# Mutating a minibinder against a Ran guanine nucleotide release factor

The surface covered by the binder is a stretch of strands flanked by loops and short helices, where hydrophobic side chains lie among charged and polar ones. It belongs to the Ran guanine nucleotide release factor of Euplotidae, and the binder is a 94-residue miniprotein. All structures and binding outcomes here are predictions from a modelled interface, and none is measured.

Target sequence: MDVANGSTYTHLYGGALGIQLPGDFNDLSDIMPIEDNQEVFTDMKYDAKLIIEVLECLDLNDETALSSNFKELAETQNATDVCIEKCGINAEVAPKIRGSNIIKSYLKGTQHIIPSKRADEDREEVTLFMVHLRLKEHDADILVTLNVPNKAANTDSYEDVLNYHTNVFENMNRTLEIRDLSLLFG

Starting binder: MKVKKKKRRESRFNFDGYYKYFEDYFRELIEKAKDDGGVDKHIELYSKMNPKSLKFAIRIIEKILESGDVKDDPEFREYLEEVLEEAKKLLKKR

Folding the sequences together gives this model.
């Protein structure tokens, strides 16, 4: 699958940020109110969720801040079998911005969660792809999470679904852009 | 235009509760609609959506109805089924 050919440049937070997303990702704010610190998209075909959040800057070392977010999410969801596959700081792929010193990190991992309290109890594996931008001058962290249920969907095998979303995440990570922070912070 | 930052401890997105936020929103809408036209008011809101957004809303309602959450609340289920039926008719006219 060619993610770049099927992606559209999407403005976030009124143009403060930008990112390329597949056309199949739908903006939840089009159909319901969303918290003002969040942008939420979903791919109904694969039940994938993309959540961008503007949070207070975490008072932790840059090297551990993102993995702490991942582990905290696991605790909130009562997850088991929590595993980080890959995690690191990558200054060379810092967002396209002028003059700002921003720490960018990434993480890929898995968790086993219970998908719904009213559904049957079998835990479901989810793959999480995360990007973290630390904007210390603004006392803010921007957290990007792509949540992919680890299951077959439509006519695609589990492996094909995961490979597709790996490519989606790589494209999102490469194209994430800070355009105008005054639209975000004033 | 300012975006409020959220503290991490209580504002983390809960994946297990993802459709729960939709359910809570729709339950709130239904409660208000009981005093203000019910399904007809709900469909009036949908009539203003472009076709892509309307298809998306329809699919979300379908997923809520497929979950186990609604089987213990027949009033909620019946309301959503009626909204779904009317929303699909609206989409076909456009």

The binder's N-terminal loop runs along target residues Val54 to Glu56. Its first helix lays aromatic side chains against target Leu28, Met32, Val40 and Lys49, and its third helix covers target Ile31 and Met44. In each round a script mutates the best design so far, called the reference, and the variant is compared with it. Mutations always refer to the binder.

## Round 1: p.Phe13Gln and p.Lys52Arg

Phe13, in the N-terminal loop, grazes target residues including Ile51 and Leu73. Lys52, in the third helix, lightly touches target Gly23, Phe25 and Asn26. Modelling places the variant below the reference.

Arg52 hydrogen-bonds to all three of those neighbours, but Gln13 finds no lasting partner and binder Phe15 leaves target Asn147. The added polar bonds may not repay the loss of an aromatic ring, although the two effects cannot be separated.

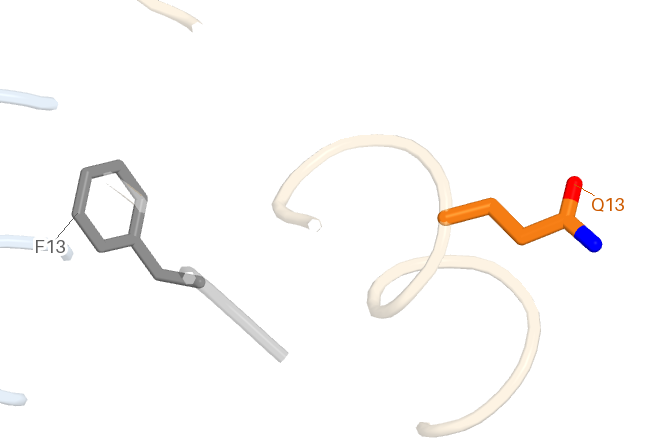
The site of p.Phe13Gln, with the old side chain in gray and the new in orange; target residues, blue in these close-ups, are too distant to appear here. Only one of the repeated predictions is pictured each time, with dashes for its possible hydrogen bonds; only those that persist from model to model count as bonds in the text.

## Round 2: p.Lys5Arg, p.Phe13Met and p.Lys63Gln

Loop residue Lys5 lies against target Leu55, Glu56, Asp139 and Ala140 and bonds to the backbone of His138 and Asp139. Phe13 makes only glancing contacts, while Lys63, in the third helix, forms a salt bridge with target Asp47. The set amounts to a large downgrade in predicted binding.

The variant cannot be placed reliably on the target. Glutamine lacks the charge for the salt bridge, but no single cause can be identified.

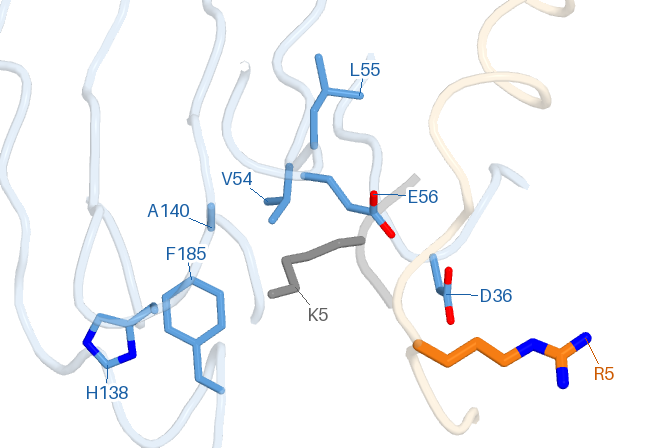
p.Lys5Arg laid onto the reference pose, near target Leu55, Glu56, His138 and Phe185.

## Round 3: p.Arg12Ser and p.Gly68Asn

Loop residue Arg12 pairs with target Glu53, and Gly68, in the fourth helix, has no stable contact. Predicted binding stays about where it is, and the reference is retained.

Ser12 hydrogen-bonds to target Glu35, Asn68 remains free, and binder Lys63 loses its bridge to target Asp47. Both salt bridges appear dispensable, perhaps because exposed charges are nearly as well satisfied by water.

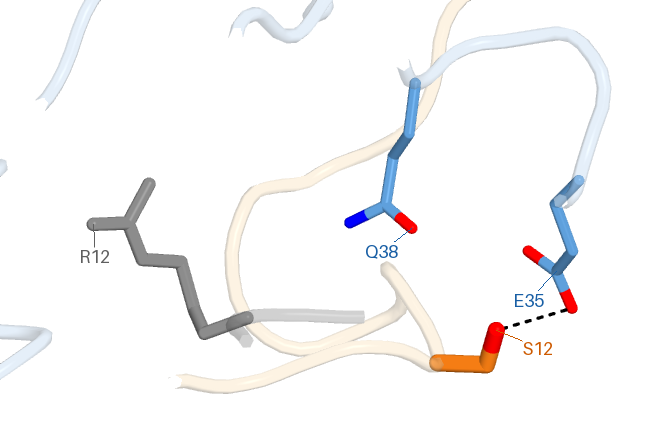
p.Arg12Ser with target Glu35 and Gln38.

## Round 4: p.Arg9Lys, p.Ser53Phe and p.Gly68Tyr

Loop residue Arg9 brushes target Glu72, Ser53 in the third helix brushes target Asp30 and Ile31, and Gly68 has no regular partner. Swapping in these mutations is expected to leave a much weaker binder.

No dependable pose emerges. Two small residues become large aromatics, so crowding is plausible, but there are no contacts to confirm it.

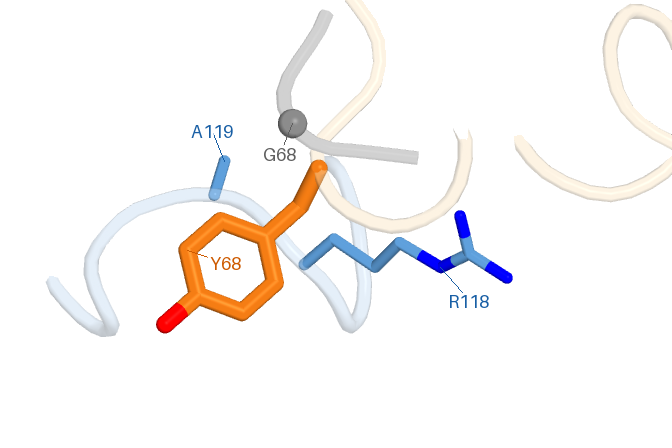
p.Gly68Tyr laid onto the reference pose, beside target Arg118 and Ala119.

## Round 5: p.Asn14Thr and p.Arg59Tyr

Asn14, just before the first helix, skims target Gln77, and Arg59, in the third helix, rests on target Met44. Set against the reference, the variant is a stronger predicted binder, and both mutations are carried forward.

Tyr59 keeps the Met44 contact and hydrogen-bonds to target Asp47, while Thr14 only grazes target Ile51. Binder Tyr18 gains a bond to target Thr42, and Phe13 now sits against target Leu28, Ile34 and Val40. A ring tipped with a hydroxyl plausibly suits a methionine beside a carboxylate, though Thr14 may share the credit.

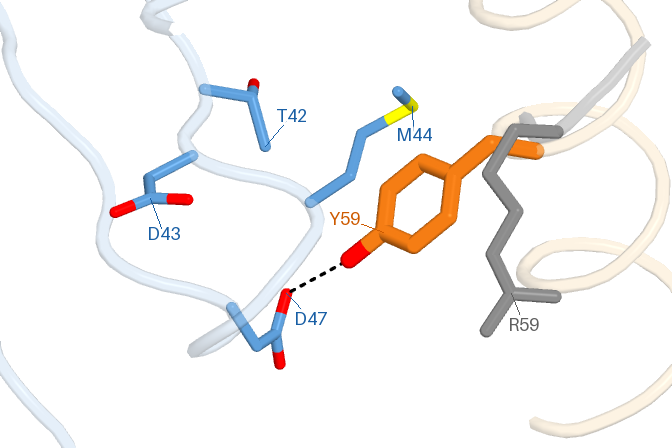
p.Arg59Tyr with target Thr42, Met44 and Asp47.

## Round 6: p.Val3Pro and p.Phe13Met

Val3, near the N-terminus, contacts target Asn37, Val54 and Leu184 and shares a backbone hydrogen bond with Leu184. Phe13 occupies the hydrophobic patch at target Leu28, Ile34 and Val40. The pair may render the binder less potent, according to the model.

The pose shifts. Pro3, which has no amide hydrogen, loses the backbone bond, and Met13 leaves the patch for target Glu35. Either loss could contribute.

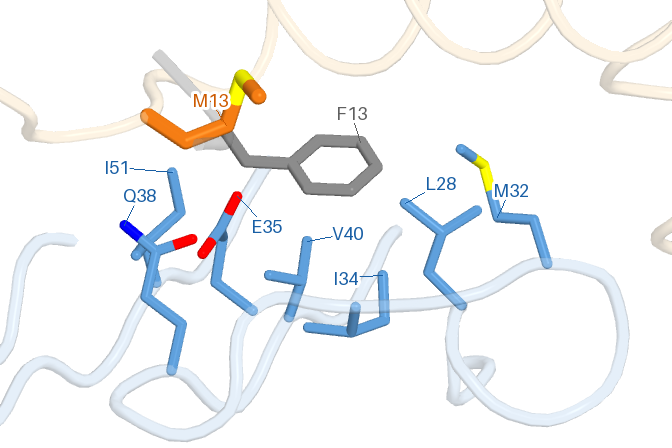
p.Phe13Met among target Leu28, Ile34, Glu35 and Val40.

## Round 7: p.Lys6Pro, p.Phe15Tyr and p.Tyr19Phe

Loop residue Lys6 makes backbone hydrogen bonds with target Val54 and Glu56. In the first helix, Phe15 contacts target Lys49, Ile51, Leu73, Thr145 and Asn147, and Tyr19 bonds to target Asp47. The calculation ranks this variant beneath the reference.

Pro6 loses the Val54 bond, and Phe19, lacking a hydroxyl, loses the Asp47 bond. Tyr15 lies against target Lys49, Ile113 and Asn147. The missing hydrogen bonds are a likely cost, and the effect of Tyr15 is unresolved.

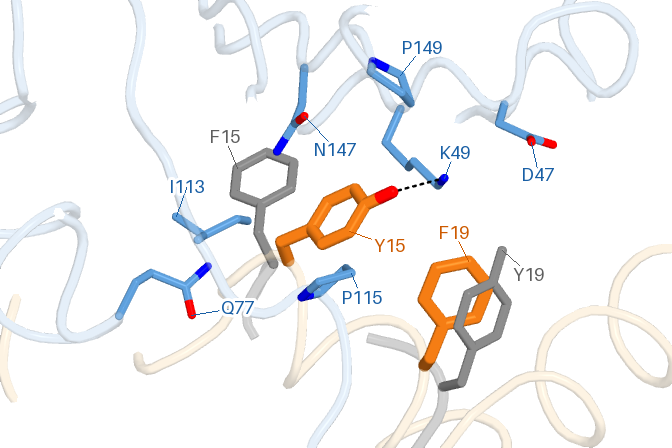
p.Phe15Tyr and p.Tyr19Phe near target Asp47, Lys49, Ile113 and Asn147.

## Round 8: p.Phe13Met and p.Asp24Asn

Phe13 sits on its hydrophobic patch, whereas Asp24, in the first helix, makes no sustained target contact. The model treats the pair as a downgrade to binding.

Met13 again moves to target Glu35, and binder Val3 loses its hold on target Asn37 and Leu184. Because Asn24 also stays off the target, position 13 is the likelier cause. A flexible methionine may fill the patch less well than a rigid ring.

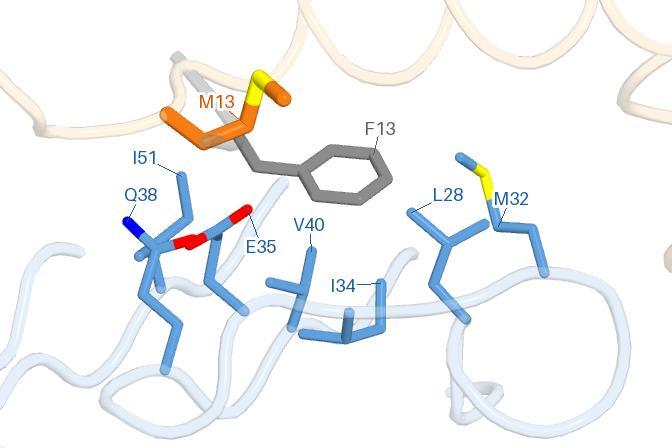
p.Phe13Met with target Leu28, Ile34, Glu35, Gln38 and Val40.

## Round 9: p.Ser11Asp, p.Tyr18Arg and p.Ala57Gly

Loop residue Ser11 hydrogen-bonds to target Glu53. Tyr18, in the first helix, lies on target Val40 and Lys49 and bonds to Thr42, while Ala57, in the third, skims target Ile31. Predicted binding falls sharply.

The binder changes pose. Arg18 abandons the tyrosine's site for a salt bridge with Glu53, Asp11 has no partner, and Gly57 still skims Ile31. Vacating the tyrosine's site is probably costly, but repulsion between Asp11 and target Glu53, or a helix loosened by glycine, could add to it.

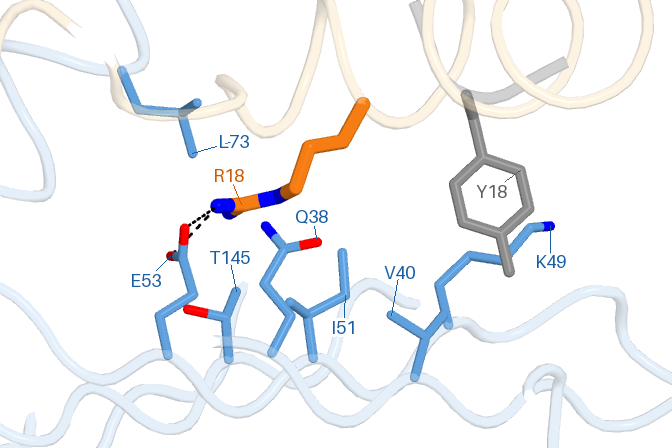
p.Tyr18Arg with target Val40, Lys49, Ile51 and Glu53.

## Round 10: p.Phe15Leu and p.Tyr25Arg

Both residues belong to the first helix. Phe15 reaches target Lys49, Ile51 and their neighbours, and Tyr25 covers target Met32 and Pro33. Introducing the pair is expected to weaken the binder.

Leu15 loses Lys49 and Ile51 and settles against target Leu73, Gln77, Leu128 and Asn147. Arg25 keeps the tyrosine's partners, but binder Phe13 slips off target Leu28. The aromatic rings may fit these surfaces better than their replacements do.

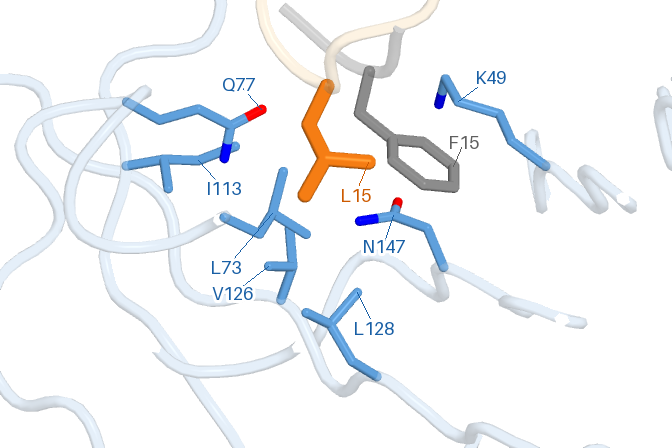
p.Phe15Leu with target Lys49, Leu73, Gln77, Leu128 and Asn147.

## Round 11: p.Lys4Thr and p.Phe15Tyr

Loop residue Lys4 lightly touches target Asp36, Asn37 and Val54, and Phe15 holds its site by target Lys49 and Ile51. The variant is predicted to bind about as well as the reference, which stays in place.

Thr4 makes a backbone hydrogen bond to Asp36, and Tyr15 reproduces the contacts of phenylalanine. Its hydroxyl seems to be accommodated here without finding a partner.

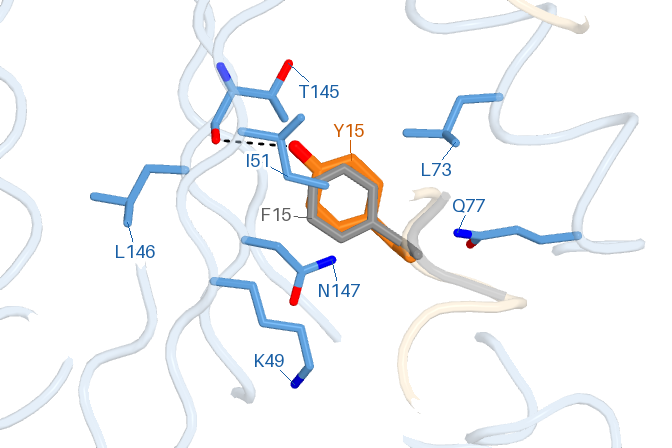
p.Phe15Tyr with target Lys49, Ile51, Leu73, Thr145 and Asn147.

## Round 12: p.Ser11Arg, p.Phe15Tyr and p.Phe22Leu

Ser11 bonds to target Glu53, Phe15 lies by target Lys49 and Ile51, and Phe22, in the first helix, contacts target Leu28 and Met32. The model suggests that these mutations render the binder more potent, and all three enter the reference.

Arg11 merely brushes target Gln38, and Leu22 keeps only Met32. Tyr15 now lies against target Lys49, Ile113, Val126 and Asn147, hydrogen-bonds to Glu124, and bonds through its backbone to Gln77, as does binder Asp16. Since Tyr15 brings no gain in rounds 7 and 11, any benefit probably depends on the accompanying mutations letting it reach these partners.

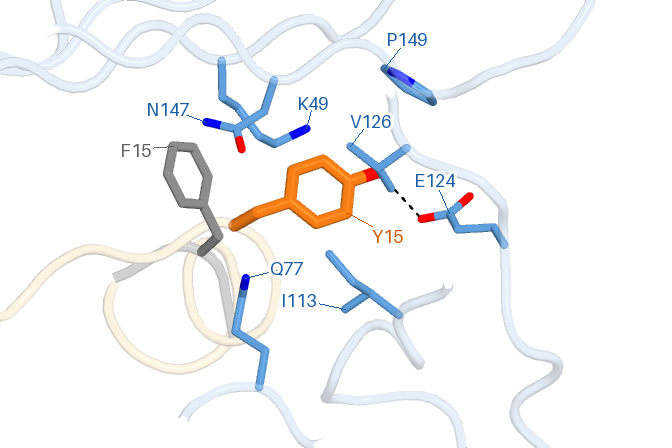
p.Phe15Tyr with target Lys49, Gln77, Ile113, Glu124 and Val126.

## Round 13: p.Lys4Arg, p.Arg11Met and p.Glu23Ala

Lys4 now has no persistent contact, Arg11 brushes target Gln38, and Glu23, in the first helix, forms a salt bridge with target Lys117. Modelling puts the variant roughly level with the reference, so it is not adopted.

Arg4 grazes target Glu35 to Asn37, while Met11 and Ala23 have no regular partners. Binder Asp16 gains packing and a backbone bond with Lys117, which may offset the lost bridge. The arginine at position 11 appears replaceable.

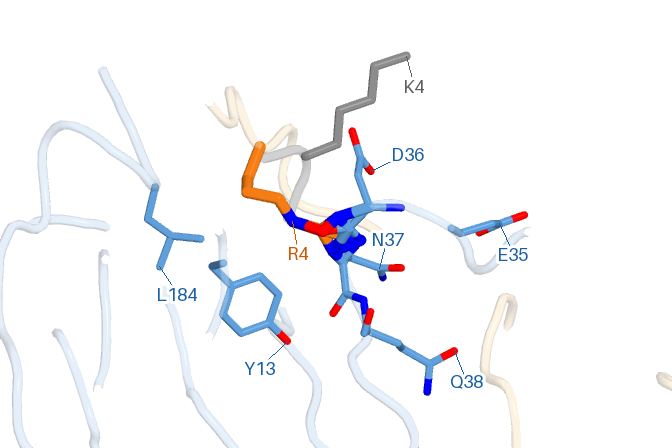
p.Lys4Arg near target Glu35, Asp36, Asn37 and Leu184.

## Round 14: p.Lys5Ala, p.Arg8Asp and p.Phe13Met

In the N-terminal loop, Lys5 leans on target Phe185, Arg8 skims target Leu55, and Phe13 covers target Leu28, Ile34 and Val40. Together the mutations are a severe downgrade to computed binding.

Ala5 and Asp8 lose touch with the target, and Met13 only grazes target Gln38, Ile51 and Glu53. Binder Tyr15 also loses target Gln77, Ile113 and Glu124. Removing the ring and adding negative charge near an acidic surface may unsettle both the loop and the adjoining helix.

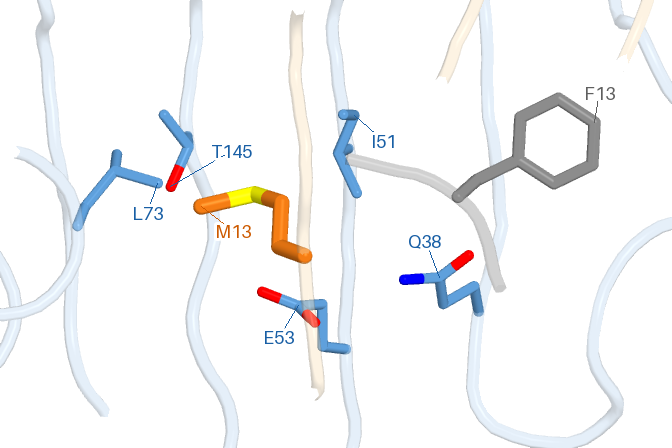
p.Phe13Met with target Gln38, Ile51 and Glu53, the reference binder laid onto the variant's pose.

## Round 15: p.Arg8Tyr and p.Ser67Asp

Arg8 makes slight contact with target Leu55, and Ser67, in the loop before the fourth helix, with target Lys117. Predicted binding holds about steady, and the reference is unchanged.

Tyr8 lies against target Leu55, Leu58 and Asn69 and hydrogen-bonds to Asp141. Asp67 makes a backbone bond to target Arg118, while binder Lys20 leaves Lys117. The contacts do not explain why these additions yield no gain.

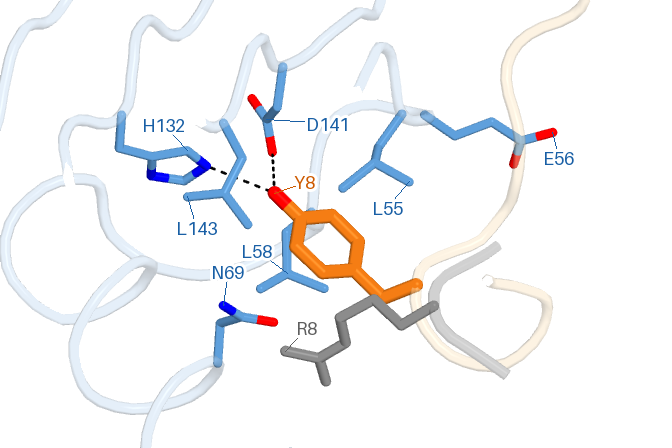
p.Arg8Tyr with target Leu55, Leu58, Asn69 and Asp141.

## The resulting design and the target's preferences

The best design is that of round 12, carrying p.Ser11Arg, p.Asn14Thr, p.Phe15Tyr, p.Phe22Leu and p.Arg59Tyr. It is predicted to bind far better than the starting binder, with a confidently modelled interface.

Final binder: MKVKKKKRRERRFTYDGYYKYLEDYFRELIEKAKDDGGVDKHIELYSKMNPKSLKFAIYIIEKILESGDVKDDPEFREYLEEVLEEAKKLLKKR

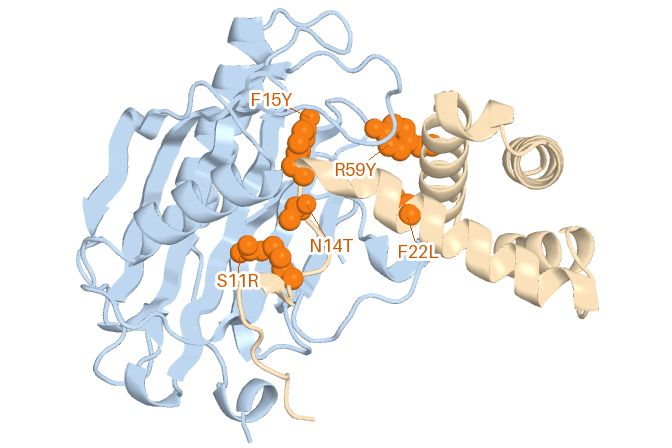
The final complex, with the target in pale blue, the binder in pale orange and the side chains that differ from the start as orange spheres.

The predictions favour an interface carried by aromatic rings. Binder position 13 is best left as phenylalanine, over target Leu28, Ile34 and Val40, since every variant replacing it ranks lower. Tyrosine suits the places where a packing surface adjoins a polar partner: binder position 18 by target Thr42, positions 19 and 59 by target Asp47, and position 15 when it can reach target Glu124. Binder Leu22, Tyr25 and Phe26 cover the target stretch from Ile31 to Pro33, and Phe56, never mutated, spans target Leu28, Ile31 and Met44.

Binder positions 4, 11, 12 and 23 appear more tolerant, and extra peripheral contacts do not assure better predicted binding. With the caution that no mutation is tested alone, the predictions argue against proline at binder positions 3 and 6, replacement of Lys5, aspartate at 8 or 11, arginine at 18, and bulky rings at 53 and 68.